The target is the nitrite reductase/ring-hydroxylating ferredoxin subunit from Thermonema.

Target sequence: MDSKLQWIALPIEKSQLNEQLPPGKLCRIRINNFFLCLAHTTQGNVYAIEDSCPHRGAPLHQGRLNDYEEIICPLHDYRFDLRTGRAAQHYFGCSDALVFPLRWQAGQLYVGLPEKLLDK

Starting minibinder: MFKLKEGVYVSVRRLKIDKGLKLFFIIRADKKKSGLKDEDYDKIIEELRELVGKPVSIMETPSGEVIIQVEIKDKKQAEEAEEVVKEILQ

Modelled complex:
Amino acid sequence: MDSKLQWIALPIEKSQLNEQLPPGKLCRIRINNFFLCLAHTTQGNVYAIEDSCPHRGAPLHQGRLNDYEEIICPLHDYRFDLRTGRAAQHYFGCSDALVFPLRWQAGQLYVGLPEKLLDK
Amino acid sequence: MFKLKEGVYVSVRRLKIDKGLKLFFIIRADKKKSGLKDEDYDKIIEELRELVGKPVSIMETPSGEVIIQVEIKDKKQAEEAEEVVKEILQ
């Protein structure tokens, strides 16, 4: 039985998305003591991924996006698929990244987080 | 939208859902104009979480705006949240 997600409202309305986080841009979002990176791709998709790069913890929100739905870590240019968190290739000492589901409800963006992440 | 100080604004947003209305208390701060530091944001988040008992989210936009949001139950709680923020900003 899968862990139950807690759905948390992010400070983003659908009508304001392009102003607040233009396509091609990244931002860090903190919820209590948890940090995630929100990515708005040039293809118009929005994704949530852990902000701490699996390699050495570099902040992914300070990195870049490419045109292939991947986030590029600022430290060593390691790439992770925003849909799955999968590392683009085998990087020494690096796991895949954690990604989190997003939902729109009545024009409000929500992220699904395991409850344990909210307690920290 | 109400100005608390240079570069810091608060508002209440209403979200219509199938089963009624959700309310959010929102703080928008221009990071440069407001002069607020990470310590100030940390204290705001902690105090709002304690007041409301719900998760508080914070986002820094690429343009340098900080947006803090928490779901609230009514306008009285919005007034309480505003007072908490005012006290911290002194």

All structures and binding effects here were computed, and none was measured experimentally.

## Variant 1: S57Y/Q69I

From what the model said, S57Y/Q69I likely diminished binding greatly. Binder Ser57 and Gln69, on strands 4 and 5, had hydrogen-bonded to the backbone of target Ala9 and Leu10, respectively. Isoleucine cannot replace such a bond, and tyrosine may have been too bulky, but no reliable pose emerged to inspect.

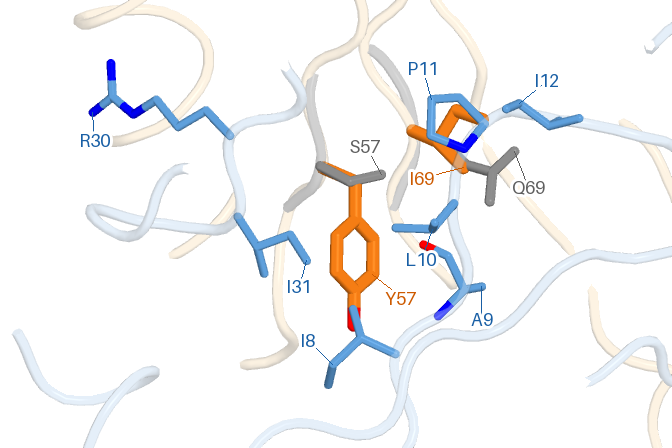
S57Y/Q69I laid onto the earlier pose near target Ala9, Leu10 and Pro11, with old side chains gray, new ones orange and target residues blue. Only one of the repeated predictions is pictured each time, with dashes for its possible hydrogen bonds; some don't hold up in repeat predictions, and the text doesn't count them.

## Variant 2: S57D/Q69S

With S57D/Q69S, recognition of the target was predicted to deteriorate sharply, again without a dependable pose. Aspartate cannot ordinarily donate a hydrogen bond as serine can, and Ser69 was perhaps too short to reach the target backbone.

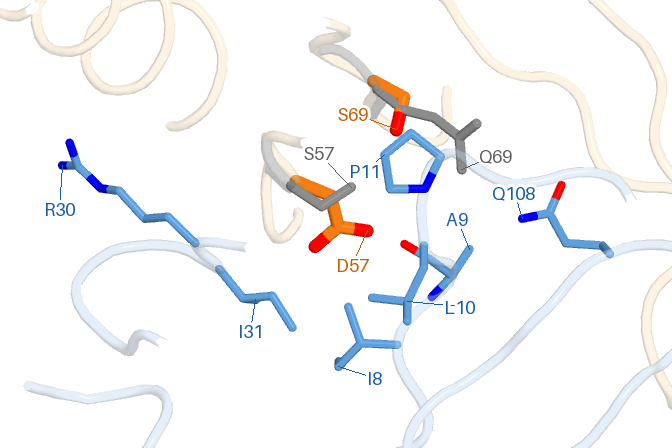
S57D/Q69S laid onto the earlier pose near target Ala9, Leu10 and Pro11.

## Variant 3: L15F/K22Q

Per the model, L15F/K22Q probably lowered affinity. On binder strand 2, Leu15 had rested against target Ala106 and Gln108; phenylalanine traded Ala106 for Glu13. Binder Gln22 gained a hydrogen bond to target Tyr110, but binder Ser57 lost its own.

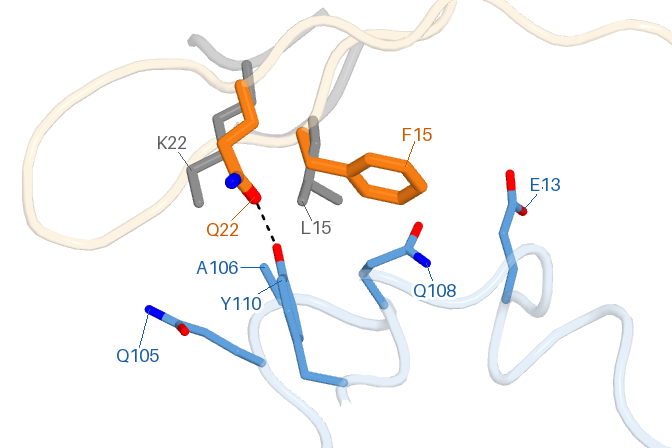
L15F/K22Q with target Glu13, Ala106, Gln108 and Tyr110.

## Variant 4: L15M/V56F

Our model suggested that L15M/V56F severely hindered recognition. Binder Met15 lost target Ala106, and binder Ile45 lost target Arg30. On strand 4, Phe56 kept valine's backbone bonds to target Asn32 and added packing there. These modest changes did not explain so large a drop.

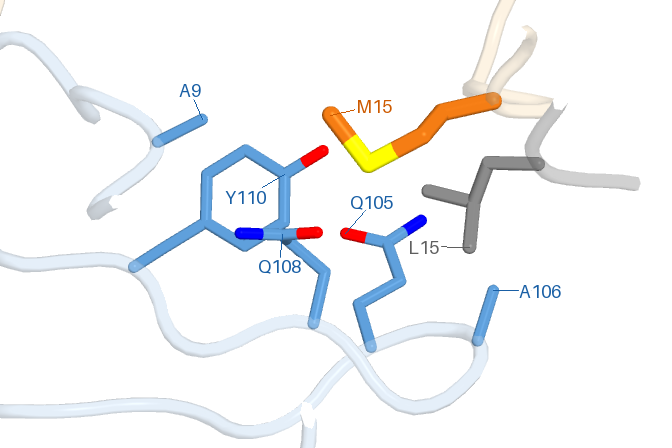
L15M with target Ala106 and Gln108.

## Variant 5: K22Y/M59I

For K22Y/M59I, the prediction was weaker binding. Met59, on binder strand 4, had nestled among target Pro11, Ile12, Gln20, Cys27 and Ile29. The pose changed, putting Ile59 against target Ile8 and Ile31, and binder Tyr22 against target Trp7. The largely nonpolar patch may need methionine's flexible reach.

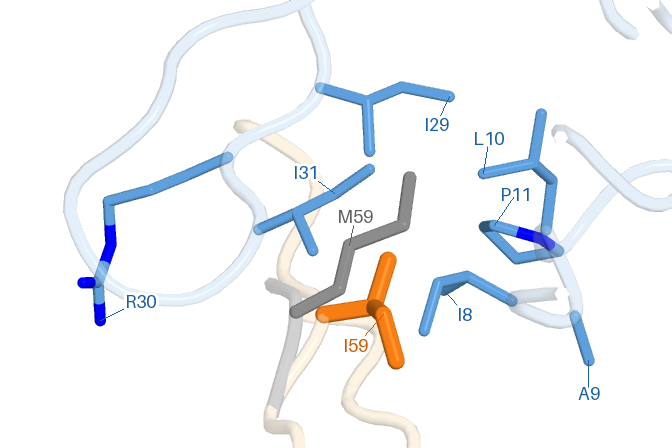
M59I, with the old binder laid onto the new pose, near target Ile8, Pro11 and Ile31.

## Variant 6: K22V/P55T

K22V/P55T likely had little effect on modelled binding. In the binder loop before strand 4, threonine covered target Ile8 as proline had. Val22 gave up only lysine's glancing contact with target Tyr110, suggesting that it mattered little.

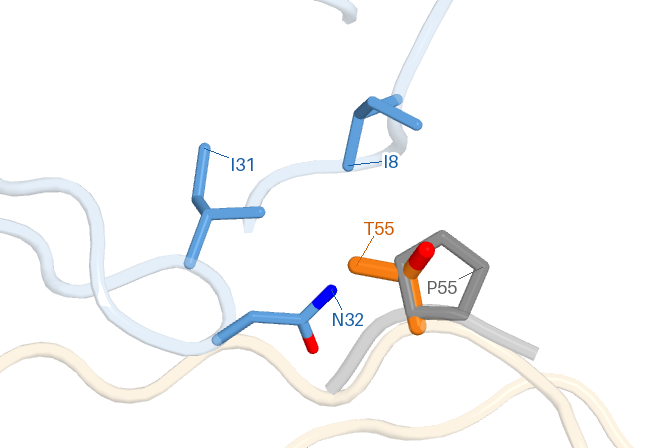
P55T with target Ile8, Ile31 and Asn32.

## Variant 7: D42H/R49E

Recognition was expected to deteriorate with D42H/R49E, both on binder helix 1. His42 lost aspartate's salt bridge to target Arg30, and Glu49 only grazed target Asn32, where arginine had packed. Binder Val56 and Ser57 also lost hydrogen bonds, so the helix may help seat strand 4.

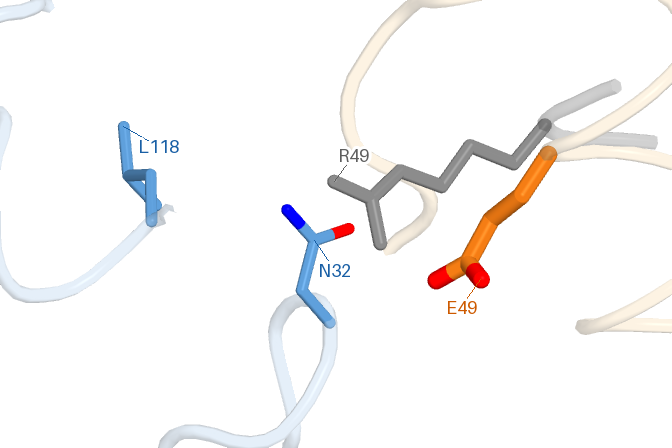
R49E with target Asn32 and Leu118.

## Variant 8: L15F/V56L

Per the model, L15F/V56L probably reduced affinity. Binder Leu56 preserved the backbone bonds to target Asn32, but Phe15 again missed target Ala106, and binder Arg13 lost its hydrogen bond to target Gln108. Leucine seemed the better fit at position 15, though it was never changed alone.

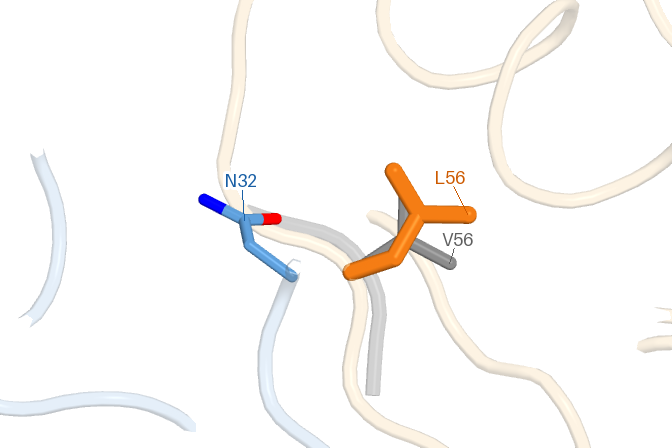
V56L beside target Asn32.

## Variant 9: F24N/S57E

Our model suggested that F24N/S57E hindered recognition. On binder strand 3, asparagine surrendered most of phenylalanine's contact with target Ala9. Glu57 lay against target Ile8, Pro11 and Ile31, presumably poor company for a charge. Binder Gln69 picked up the backbone of target Ala9, but packing was lost elsewhere.

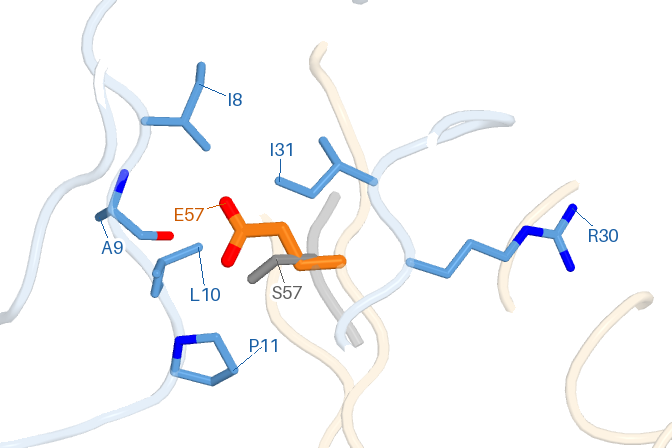
S57E with target Ile8, Pro11 and Ile31.

## Variant 10: D42N/S57K

The computed verdict on D42N/S57K was much weaker binding. The binder adopted another pose, with Asn42 off the target and Lys57 against target Gln6, Ile8 and Leu118. Losing the salt bridge to target Arg30 and introducing a long, charged residue at 57 could each have contributed.

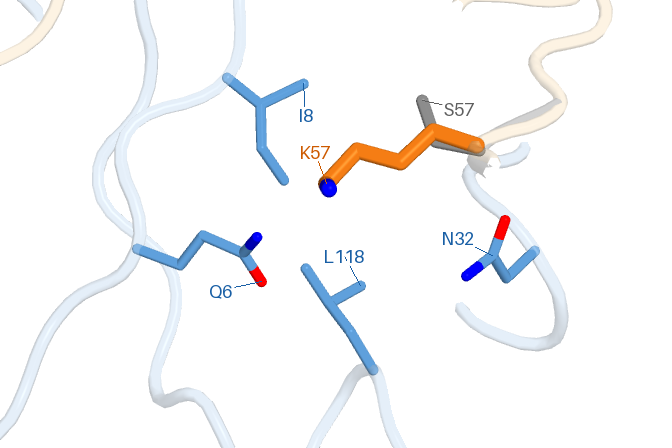
S57K, with the old binder laid onto the new pose, near target Gln6, Ile8 and Leu118.

## Variant 11: F24Y/Q69N

From what the model said, F24Y/Q69N left binding about the same. Binder Tyr24 kept a ring on target Ala9 and hydrogen-bonded to target Tyr110. The shorter Asn69 still touched target Pro11 but lost its bond to Leu10, so gain and loss may have cancelled. The starting sequence remained the working design.

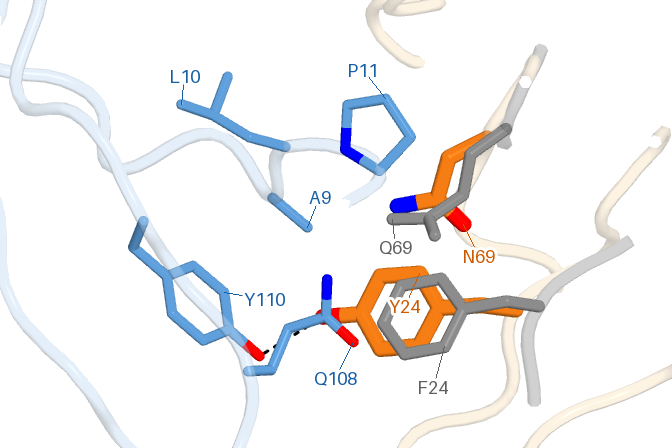
F24Y/Q69N with target Ala9, Leu10, Pro11 and Tyr110.

## Variant 12: S57A/I58Q

With S57A/I58Q, recognition was predicted to improve, and this became the working design. Binder Ala57 sat lightly against target Ala9, Pro11, Arg30 and Ile31, while binder Gln69 took over the bond to the Ala9 backbone. Gln58 lost isoleucine's packing on target Arg30 but kept the backbone pairing. A small, uncharged residue plausibly suited position 57, though neither mutation was tested alone.

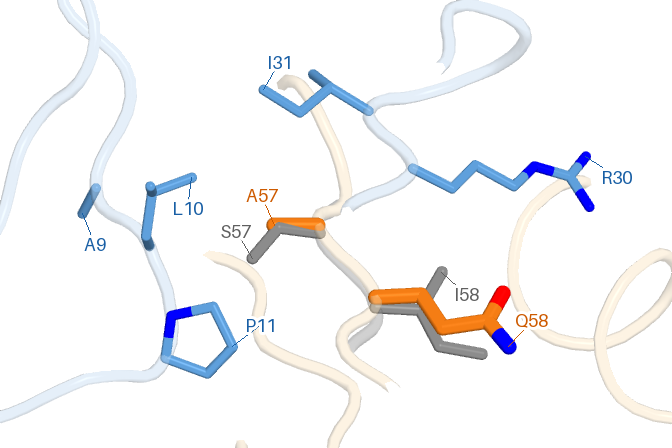
S57A/I58Q with target Ala9, Pro11, Arg30 and Ile31.

## Variant 13: F24L/A57F

Per the model, F24L/A57F probably cut affinity drastically. Binder Leu24 no longer reached target Ala9. Phe57 pressed against target Ile8, Leu10 and Ile31, while binder Leu15, Arg49 and Pro55 lost contacts. This hinted at crowding, even with a nonpolar residue at 57.

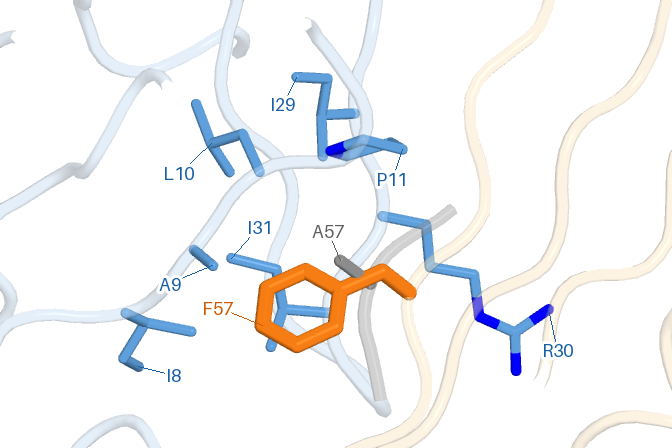
A57F with target Ile8, Leu10 and Ile31.

## Variant 14: I17V/E60R

Our model suggested that I17V/E60R hardly affected recognition. Binder Val17 lost a marginal loop contact with target Ala106. On strand 4, Arg60 paired with the backbone of target Arg28 but brought like charges together, perhaps offsetting any benefit.

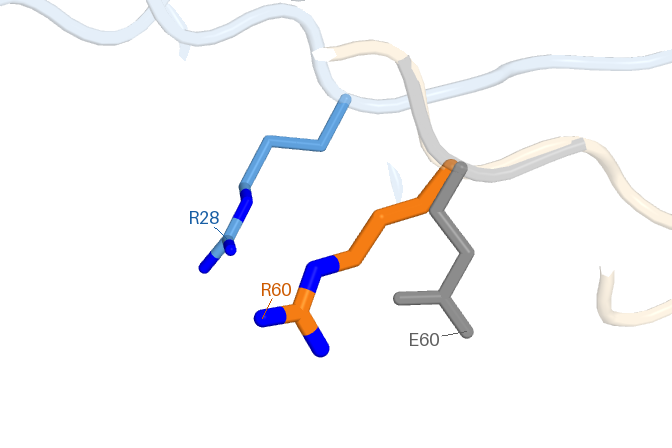
E60R beside target Arg28.

## Variant 15: I45H/T61A

For I45H/T61A, the prediction was stronger binding, and both mutations joined the working design. On binder helix 1, Ile45 had leaned on target Arg30; histidine also reached Ile31 and Asn32, and its polar ring hydrogen-bonded to the Asn32 backbone. Binder Ala61 eased away from target Gln20, and Ala57 settled against target Leu10. Either mutation could have driven the gain.

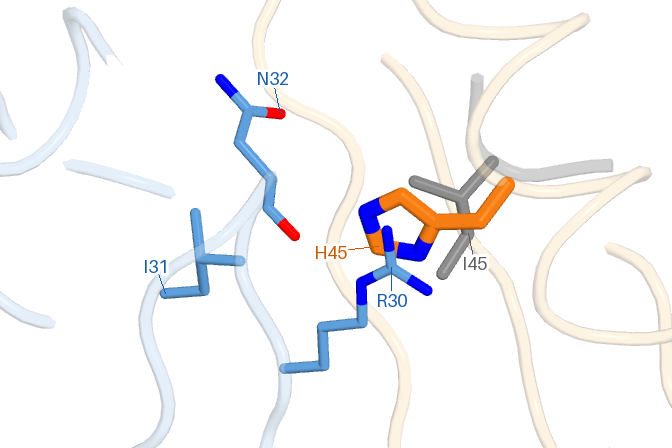
I45H with target Arg30, Ile31 and Asn32.

## Variant 16: K22Y/E46N

K22Y/E46N likely made little difference to modelled binding. On binder helix 1, Asn46 replaced glutamate's salt bridge to target Arg30 with a hydrogen bond, apparently an adequate substitute. Binder Tyr22 made no lasting contact.

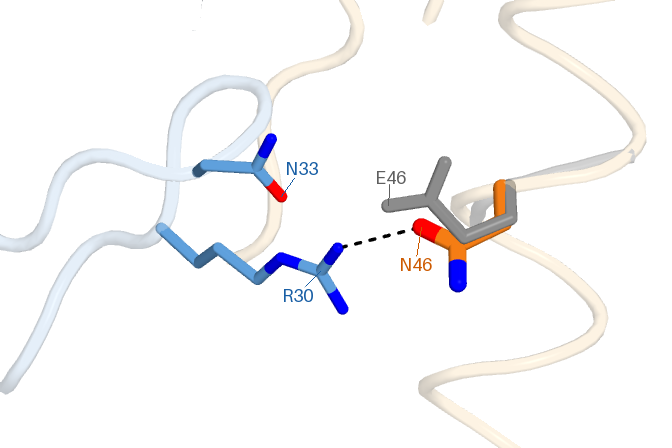
E46N with target Arg30 and Asn33.

## Variant 17: H45I/E60D

Recognition was expected to continue essentially unaltered with H45I/E60D. Binder Ile45 lost histidine's hydrogen bond and its contact with target Ile31. Asp60 kept the backbone pairing that Glu60 now made with target Arg28, and added a salt bridge. Either that bridge compensated, or histidine had contributed less than its contacts implied.

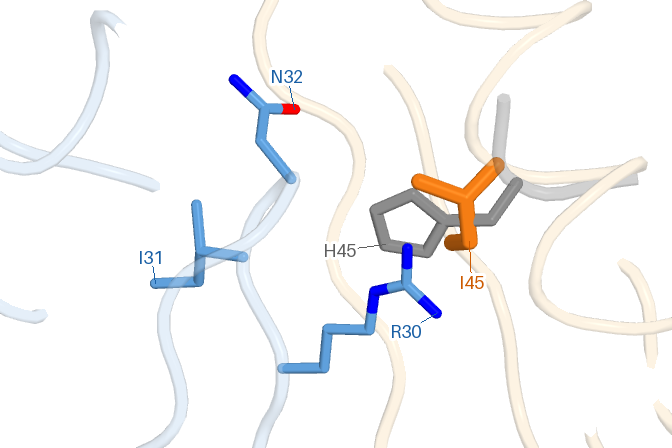
H45I with target Arg30, Ile31 and Asn32.

## Variant 18: K54R/I67V

Per the model, K54R/I67V probably left affinity much as it was. Binder loop residue 54 still only brushed target Asn32, and on strand 5 valine covered target Pro11 as isoleucine had.

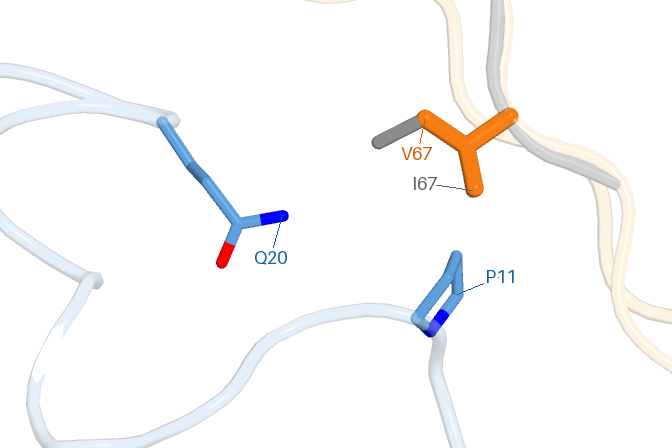
I67V with target Pro11 and Gln20.

## What the target wants

The best design was variant 15, carrying I45H/S57A/I58Q/T61A. It had a confidently modelled interface and was predicted to bind far better than the start.

Final sequence: MFKLKEGVYVSVRRLKIDKGLKLFFIIRADKKKSGLKDEDYDKIHEELRELVGKPVAQMEAPSGEVIIQVEIKDKKQAEEAEEVVKEILQ

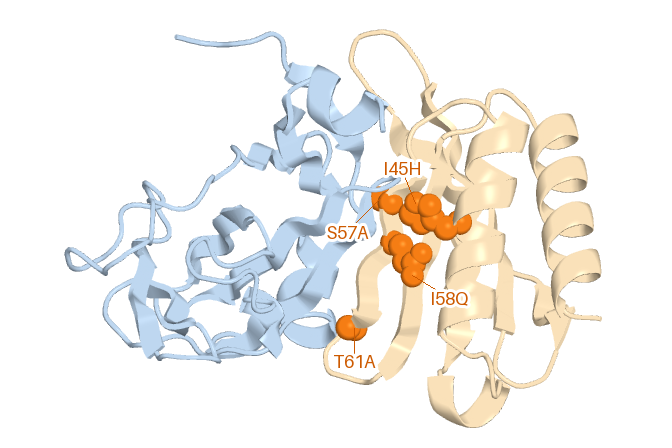
The final complex, with the target pale blue, the binder pale orange and side chains that differ from the start as orange spheres.

The predictions favor a binder strand whose residues 56, 58 and 60 pair, backbone to backbone, with target Asn32, Arg30 and Arg28. Between them, they favor a small, uncharged residue at 57 and methionine at 59, facing the patch around target Pro11 and Ile29.

On the binder helix, they favor an acid at 42 and an acid or amide at 46 for target Arg30, histidine or isoleucine at 45, and arginine at 49 against target Asn32. Elsewhere on the binder, they favor leucine at 15 against target Ala106, an aromatic ring at 24 over target Ala9, and an amide at 69 beside target Pro11. Binder positions 22, 54, 55 and 67 tolerated the substitutions made in the neutral variants.

The clearest thing to avoid is bulk or charge at binder position 57, followed by removing the acid at 42 or replacing Leu15. Because mutations always came in pairs, each of these preferences remains an inference.